Student: The target is subunit C of the Na(+)-translocating NADH-quinone reductase from Pseudomonas, possibly just one domain, and the binder is a nanobody.

Target: MTDVHGLVAGSVPAEQFDLLLEGTDIRGVKVSAALKLHLVNGLTPKEACEQTGADRSQFSLRLKSIRIVNDRVARLVKFYAIA

Starting nanobody: QVQLQESGGGLVAAGGSLRLSCAASGNTSSIIIVGWYRQAPGKERELVASILSDGTPLYADSVKGRFTISRDNAKNTVYLAMASLKPEDTAVYYCAAHVRVRRGGGYSRYGSKQYWGQGTQVTVSS

Co-folded model of the target and the binder:
């Protein structure tokens, strides 16, 4: 799924990342840290995994999970928007 | 830019302890993550431990339970406390940091640049 709602690496605010992570079943400390380094701080997937010890294949799977949650949140926005 | 200086290496008997220090200077407020790496002769450099800016520590399986990474923000220094040392822990230990940098363009966006210290030798005798 292409990210249509702006999860561009290095552009995700830390608070947004934390809320999105809470919406997943991701529990590994290493992979969670690698995802944050990538999305919030702009490290490449290779760099993020090297710096945390996270597994590259698990990183890829969990990034998809974050993107799925983000898409769900984007679709929910209309129910919380103030007219 | 950031400069990193390791200290605290040396010779220690098996079962002993050492504490390594990585003192950071320069633009230290932009540090994202600091890691300790080691390289033994004939082997590739490997991650030992890292600490995120929020204080979250991460460890390689080979050192978990024996090594502790910590940070003193007032001194801009990251420590690696090594206990129950084994001869296989013998290596040159390096600290490295990823530092936040702004990418160009019309909106806020970040990347990083990595800086390395010079290394400190740890030798564990049997």
């Amino acid at each position: 799924m292409t990210d249509v709602h702006g999860l561009v690496a290095g552009s995700v605010p830390a608070e947004q990342f934390d809320l999105l992570l809470e919406g997943t079943d991701i529990r590994g400390v290493k992979v969670s840290a690698a995802l944050k380094l990538h999305l919030v701080n702009g490290l490449t997937p290779k760099e993020a995994c090297e710096q945390t010890g996270a597994d590259r294949s698990q990183f890829s799977l969990r990034l998809k999970s974050i993107r799925i949650v983000n898409d769900r949140v984007a679709r929910l926005v209309k129910f919380y928007a103030i007219a | 830019q950031v400069q990193l200086q390791e200290s605290g290496g040396g010779l220690v008997a098996a079962g002993g302890s050492l504490r390594l220090s990585c003192a950071a200077s320069g633009n230290t407020s932009s540090i994202i993550i600091v890691g300790w790496y080691r390289q033994a002769p004939g082997k590739e450099r490997e991650l030992v431990a890292s600490i995120l800016s929020d204080g979250t520590p991460l460890y390689a399986d080979s050192v978990k339970g024996r090594f502790t990474i910590s940070r003193d923000n007032a001194k801009n220094t990251v420590y690696l406390a090594m206990a129950s040392l084994k001869p296989e822990d013998t290596a040159v230990y390096y600290c490295a940091a990823h530092v936040r940098v702004r990418r160009g363009g019309g909106y806020s966006r970040y990347g990083s640049k990595q800086y390395w210290g010079q290394g400190t030798q740890v030798t564990v005798s049997s």

Where is the site?

Tutor: On a helical surface including target Lys30, Leu37, Asn41, Gln51 and Thr52, with loops carrying Val8 to Ser11 and Leu43. Numbering is sequential along each chain, without an antibody scheme. All structures and effects here are computed predictions, plausible but unverified.

Student: The first round is Leu58Asn + Ser112Ala. Binder Leu58, in CDR2, rests against target Val29, Lys30 and Thr52; Ser112, in CDR3, meets target Leu43.

Tutor: Predicted affinity rises, making this the running best. Asn58 hydrogen-bonds to the backbone of target Glu50 and Gln51, while Ala112 keeps the Leu43 contact. Either the new bonds or a better nonpolar match could outweigh the contacts lost nearby.

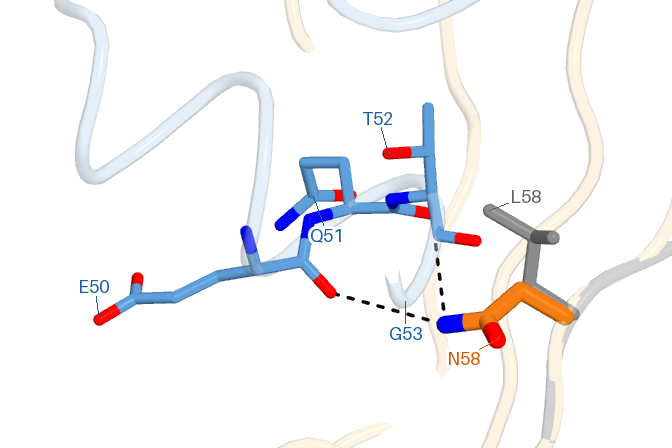
Leu58Asn, overlaid near target Glu50 to Gly53, with old side chains gray, new ones orange and target residues blue. Dashes in these pictures mark polar contacts in a single prediction; a bond that most other predictions lack is treated as absent in the text.

Student: What about Ile33Val + Asp54Glu + Pro57Thr + Gly111Ile? Ile33, in CDR1, touches target Leu37 and Gln51, Gly111 grazes Asn41 and Gly42, and the others have no stable contact.

Tutor: The predicted effect is positive, and all four join the running best. Their contacts hardly change, but binder Arg100 gains a hydrogen bond to target Asn41 while Asn58 loses its bonds to the backbone. A subtle repositioning may be responsible.

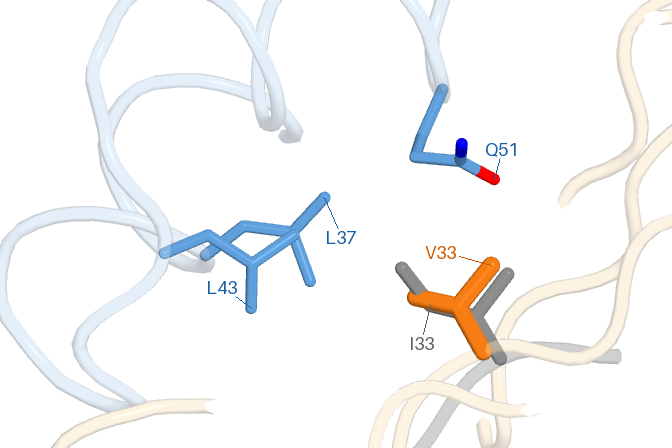
Ile33Val beside target Leu37, Leu43 and Gln51.

Student: Val33Tyr + Arg100Leu + Arg109Tyr + Tyr110His? Val33 meets target Leu37 and Gln51, Arg100 bonds to Asn41, Arg109 touches Val8, and Tyr110 pairs backbone to backbone with Gly10.

Tutor: Predicted affinity falls sharply, with no reliable binding position. Tyrosine may crowd position 33, and leucine cannot make the arginine's hydrogen bond.

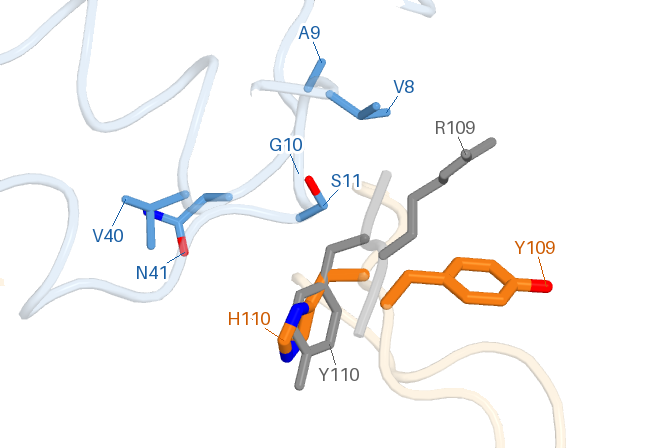
Tyr110His and Arg109Tyr, overlaid near target Val8 to Ser11, Val40 and Asn41.

Student: Val33Pro + Ala112Asp? Valine lies against target Leu37 and Gln51, alanine against Leu43.

Tutor: The predicted effect is strongly negative, and the docking becomes uncertain. Proline could distort the backbone, or aspartate could put a charge against hydrophobic Leu43.

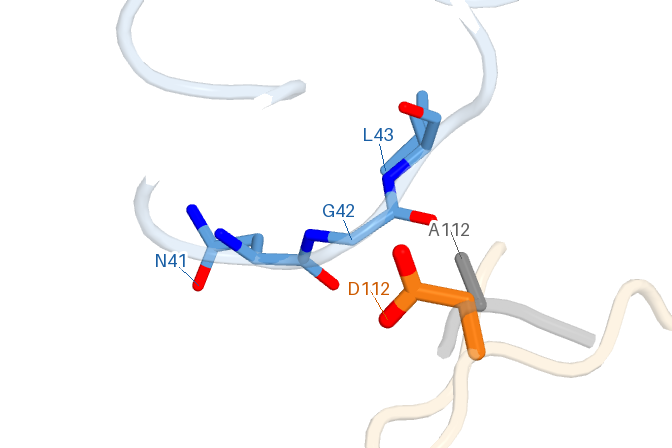
Ala112Asp, overlaid near target Asn41, Gly42 and Leu43.

Student: Leu52Asp + Ser108Asn + Arg109Tyr + Tyr110Arg? Leu52 now contacts target Leu37, Ser108 brushes Gly10 and Ser11, and Arg109 and Tyr110 meet Val8 and Gly10.

Tutor: Predicted affinity falls steeply, leaving no dependable complex. Burying aspartate against Leu37 is one plausible cost, and altering three consecutive CDR3 residues is another.

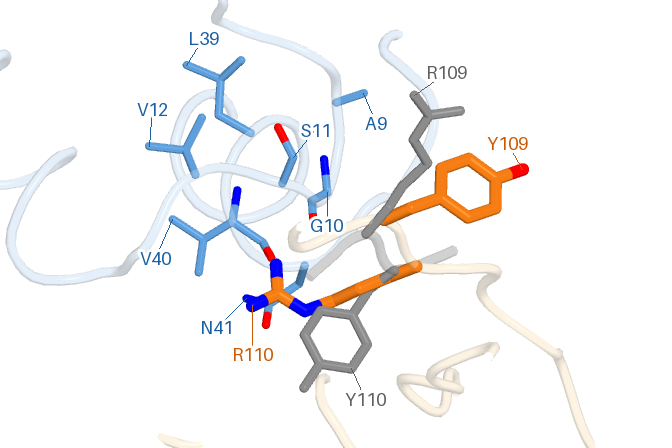
Tyr110Arg and Arg109Tyr, overlaid near target Ala9 to Val12 and Leu39 to Asn41.

Student: His98Asn + Ser108Ile + Tyr110Phe + Ala112Glu? His98 touches target Leu43 and Gln51, Ser108 and Tyr110 lie by Gly10, and Ala112 meets Leu43.

Tutor: There is a large negative predicted effect, with the nanobody's placement unresolved. Both changes beside Leu43 are suspects: one removes a ring and the other adds charge.

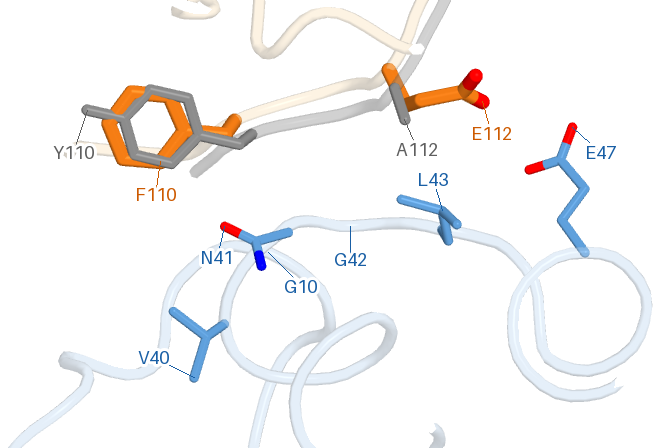
Tyr110Phe and Ala112Glu near target Gly10, Val40 to Leu43 and Glu47.

Student: Arg100Gly + Tyr110Phe? The old residues hydrogen-bond to target Asn41 and Gly10, respectively.

Tutor: Predicted affinity falls. Phe110 keeps the backbone bond, which needs no particular side chain, and touches Asn41, but Gly100 makes no lasting contact. Losing arginine's bond is a likely cost, though the missing tyrosine hydroxyl could matter too.

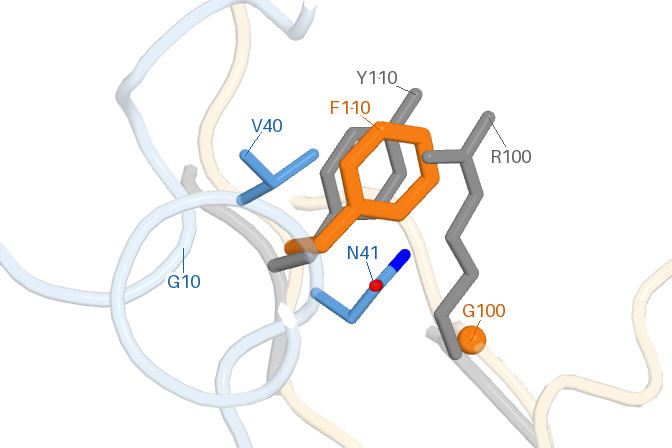
Tyr110Phe and Arg100Gly near target Gly10, Val40 and Asn41.

Student: Leu52Ser + His98Tyr + Ser108Asp + Tyr110Met? Leu52 covers target Leu37, His98 meets Leu43 and Gln51, and the other two sit by Gly10.

Tutor: The predicted effect is heavily negative, and no trustworthy arrangement emerges. Serine may leave Leu37 uncovered, but four simultaneous changes obscure the cause.

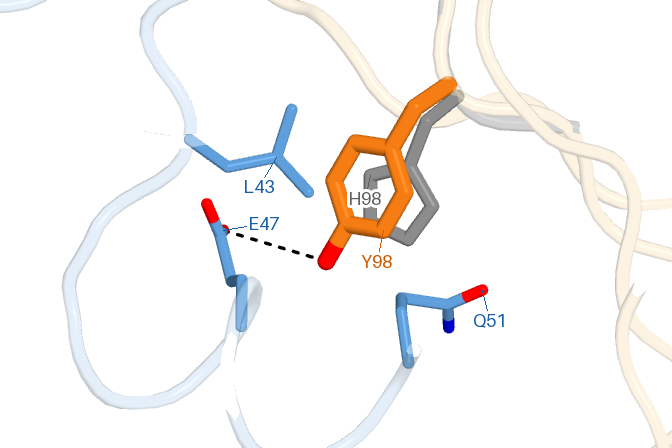
His98Tyr beside target Leu43, Glu47 and Gln51.

Student: Leu52His + Ser108Asp + Tyr110Trp + Ile111Pro? Leu52 touches target Leu37, Ser108 and Tyr110 adjoin Gly10, and Ile111 skims Asn41 and Gly42.

Tutor: Predicted affinity falls a long way, without a settled binding mode. Histidine is a more polar partner for Leu37, and bulky tryptophan followed by proline might disturb the pairing with Gly10.

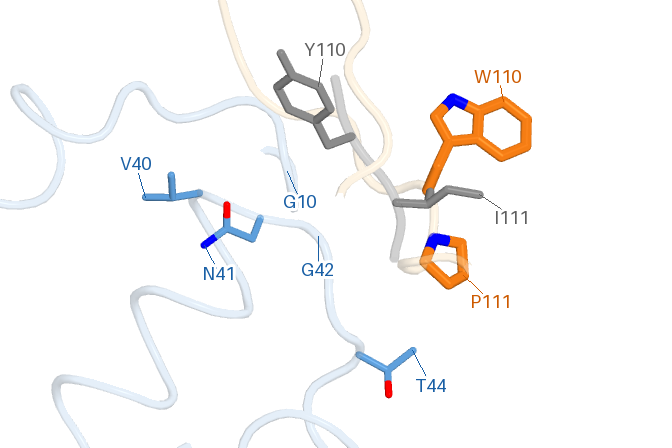
Tyr110Trp and Ile111Pro, overlaid near target Gly10, Val40 to Gly42 and Thr44.

Student: Asn58Tyr + His98Met + Arg100Val + Ile111Glu? Asn58 contacts target Thr52, His98 meets Leu43 and Gln51, Arg100 bonds to Asn41, and Ile111 brushes it.

Tutor: Here the predicted effect is severely negative, and the fit is indeterminate. Removing both the ring at 98 and the hydrogen bond at 100 could loosen CDR3's hold.

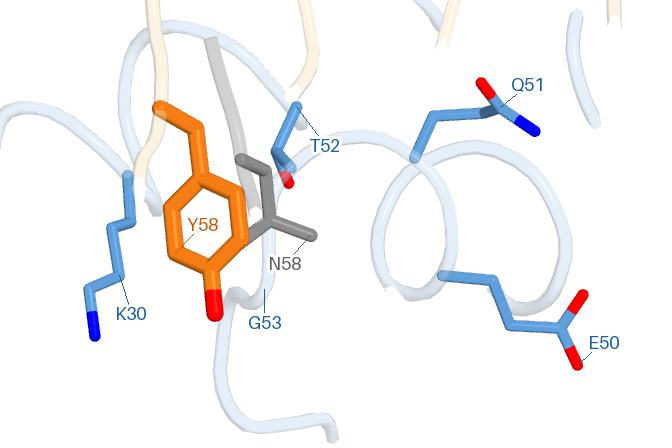
Asn58Tyr near target Lys30 and Glu50 to Gly53.

Student: Ile32Asn + Asn58Thr + His98Tyr + Arg109His? In order, the old residues touch target Asn41, Thr52, Leu43 with Gln51, and Val8.

Tutor: Predicted affinity falls greatly, and the complex is too uncertain to read. Losing nonpolar packing at 32 or reach at 109 might contribute.

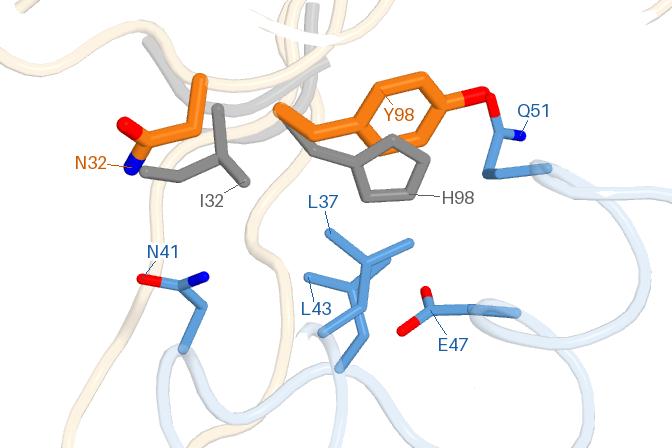
His98Tyr and Ile32Asn, overlaid near target Leu37, Asn41, Leu43, Glu47 and Gln51.

Student: Ile32Val + Thr56Ser + His98Tyr + Ser108Pro? Ile32 meets target Asn41, Thr56 has no regular partner, His98 touches Leu43 and Gln51, and Ser108 grazes Gly10 and Ser11.

Tutor: Predicted affinity rises, and this becomes the running best. Val32 still meets Asn41, Tyr98 adds target Glu47, and binder Tyr107 gains Val8, although Val33 loses Leu37. The larger ring may cover more surface, and proline may steady CDR3. Tyr98 also appears in two much poorer variants, so its companions evidently matter.

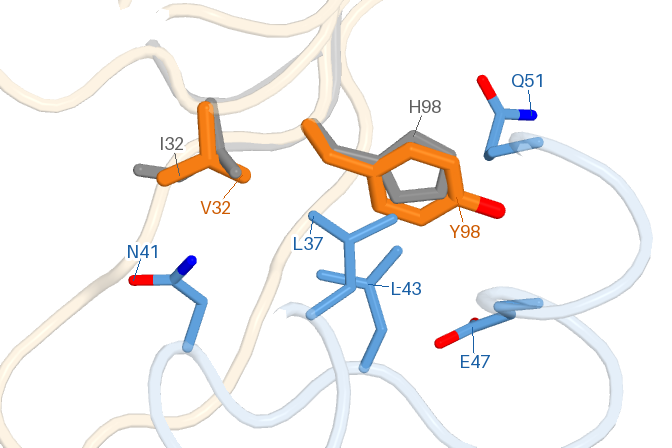
His98Tyr and Ile32Val near target Leu37, Asn41, Leu43, Glu47 and Gln51.

Student: Leu52His + Tyr98Ser + Tyr107Asn + Ile111Ser? Leu52 touches target Leu37 and Thr52, Tyr98 spans Leu43, Glu47 and Gln51, Tyr107 covers Val8 and Ser11, and Ile111 skims Asn41 and Gly42.

Tutor: The predicted effect is sharply negative, with no credible docking. Trading two aromatic rings and a leucine for more polar residues probably strips away too much packing.

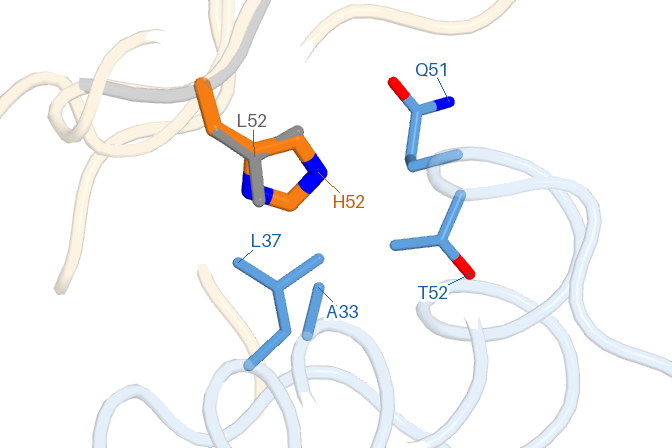
Leu52His, overlaid near target Ala33, Leu37, Gln51 and Thr52.

Student: Ser50Arg + Tyr110Thr? Binder Ser50 hydrogen-bonds to target Gln51's backbone, and Tyr110 both bonds to and rests on Gly10.

Tutor: Predicted affinity falls markedly, and the orientation is unclear. Arginine may not fit where serine sits, while threonine offers Gly10 less cover.

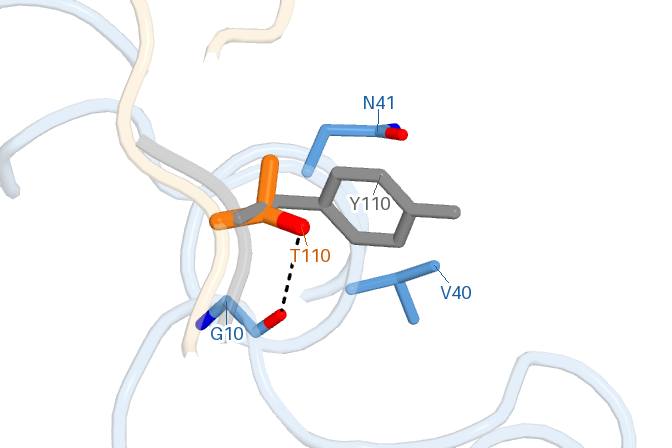
Tyr110Thr near target Gly10, Val40 and Asn41.

Student: Thr28Val + Asn58Leu + Tyr107Ser + Ile111Gly? Thr28 lacks a stable partner, Asn58 meets target Thr52, Tyr107 covers Val8 and Ser11, and Ile111 brushes Asn41 and Gly42.

Tutor: The predicted effect is negative and large. Leu58 touches target Gln51 to Gly53, but Ser107 loses its hold. Binder Arg109 and Tyr110 stop packing against Gly10, though Arg109 gains Val8. A weaker grip on that loop is a plausible explanation.

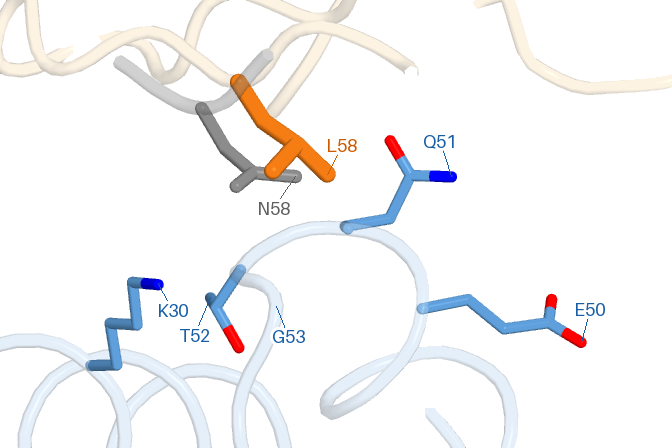
Asn58Leu near target Lys30 and Glu50 to Gly53.

Student: Ser30Arg + Asn58Asp? Binder Ser30 has no consistent contact, and Asn58 lies against target Thr52.

Tutor: Predicted affinity falls. Asp58 keeps Thr52 and forms a salt bridge with target Lys30, Arg30 finds no steady partner, and binder Arg109 loses Gly10. The bridge may not repay the cost of shedding water, but the contacts leave the cause open.

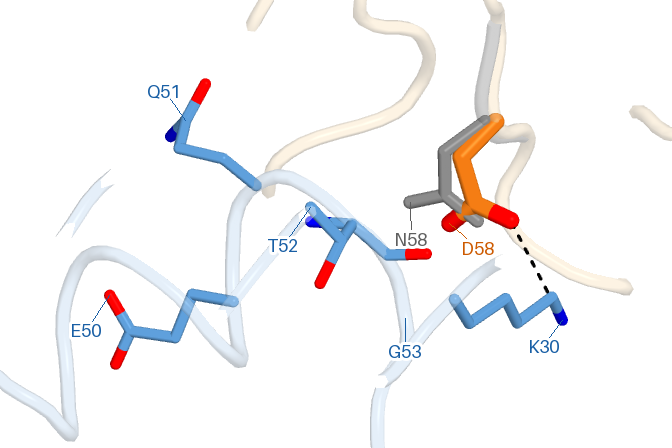
Asn58Asp near target Lys30 and Glu50 to Gly53.

Student: Which design comes out best overall?

Tutor: The one from round twelve, carrying Ile32Val + Ile33Val + Asp54Glu + Thr56Ser + Pro57Thr + Leu58Asn + His98Tyr + Ser108Pro + Gly111Ile + Ser112Ala. Its predicted affinity is far above the start's, and its interface is confidently modelled.

Final nanobody: QVQLQESGGGLVAAGGSLRLSCAASGNTSSIVVVGWYRQAPGKERELVASILSEGSTNYADSVKGRFTISRDNAKNTVYLAMASLKPEDTAVYYCAAYVRVRRGGGYPRYIAKQYWGQGTQVTVSS

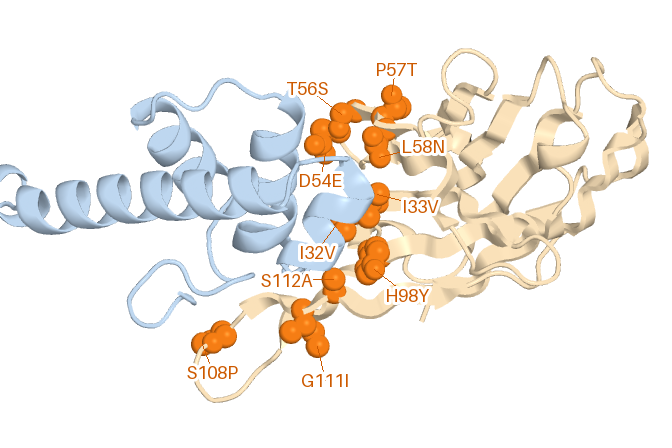
The final complex, target pale blue and binder pale orange, with side chains that differ from the start as orange spheres.

Student: So what does this target want?

Tutor: The predictions favor surrounding target Gln51 with hydrogen bonds from binder Tyr37 and Ser50 and packing from Val33, Leu47 and an aromatic Tyr98. They favor nonpolar Leu52 against target Leu37, small Ala112 against Leu43, and neutral Asn58 beside Thr52. Target Asn41 takes packing from Val32 and a hydrogen bond from Arg100. The Val8 to Ser11 loop suits Tyr107, Arg109 and Tyr110, including a backbone bond to Gly10.

They disfavor acidic residues facing Leu37 or Leu43, bulk at binder positions 33 and 50, and loss of the CDR3 rings or Arg100. Because replacements come in groups, these preferences are inferences, and none is established for a single residue.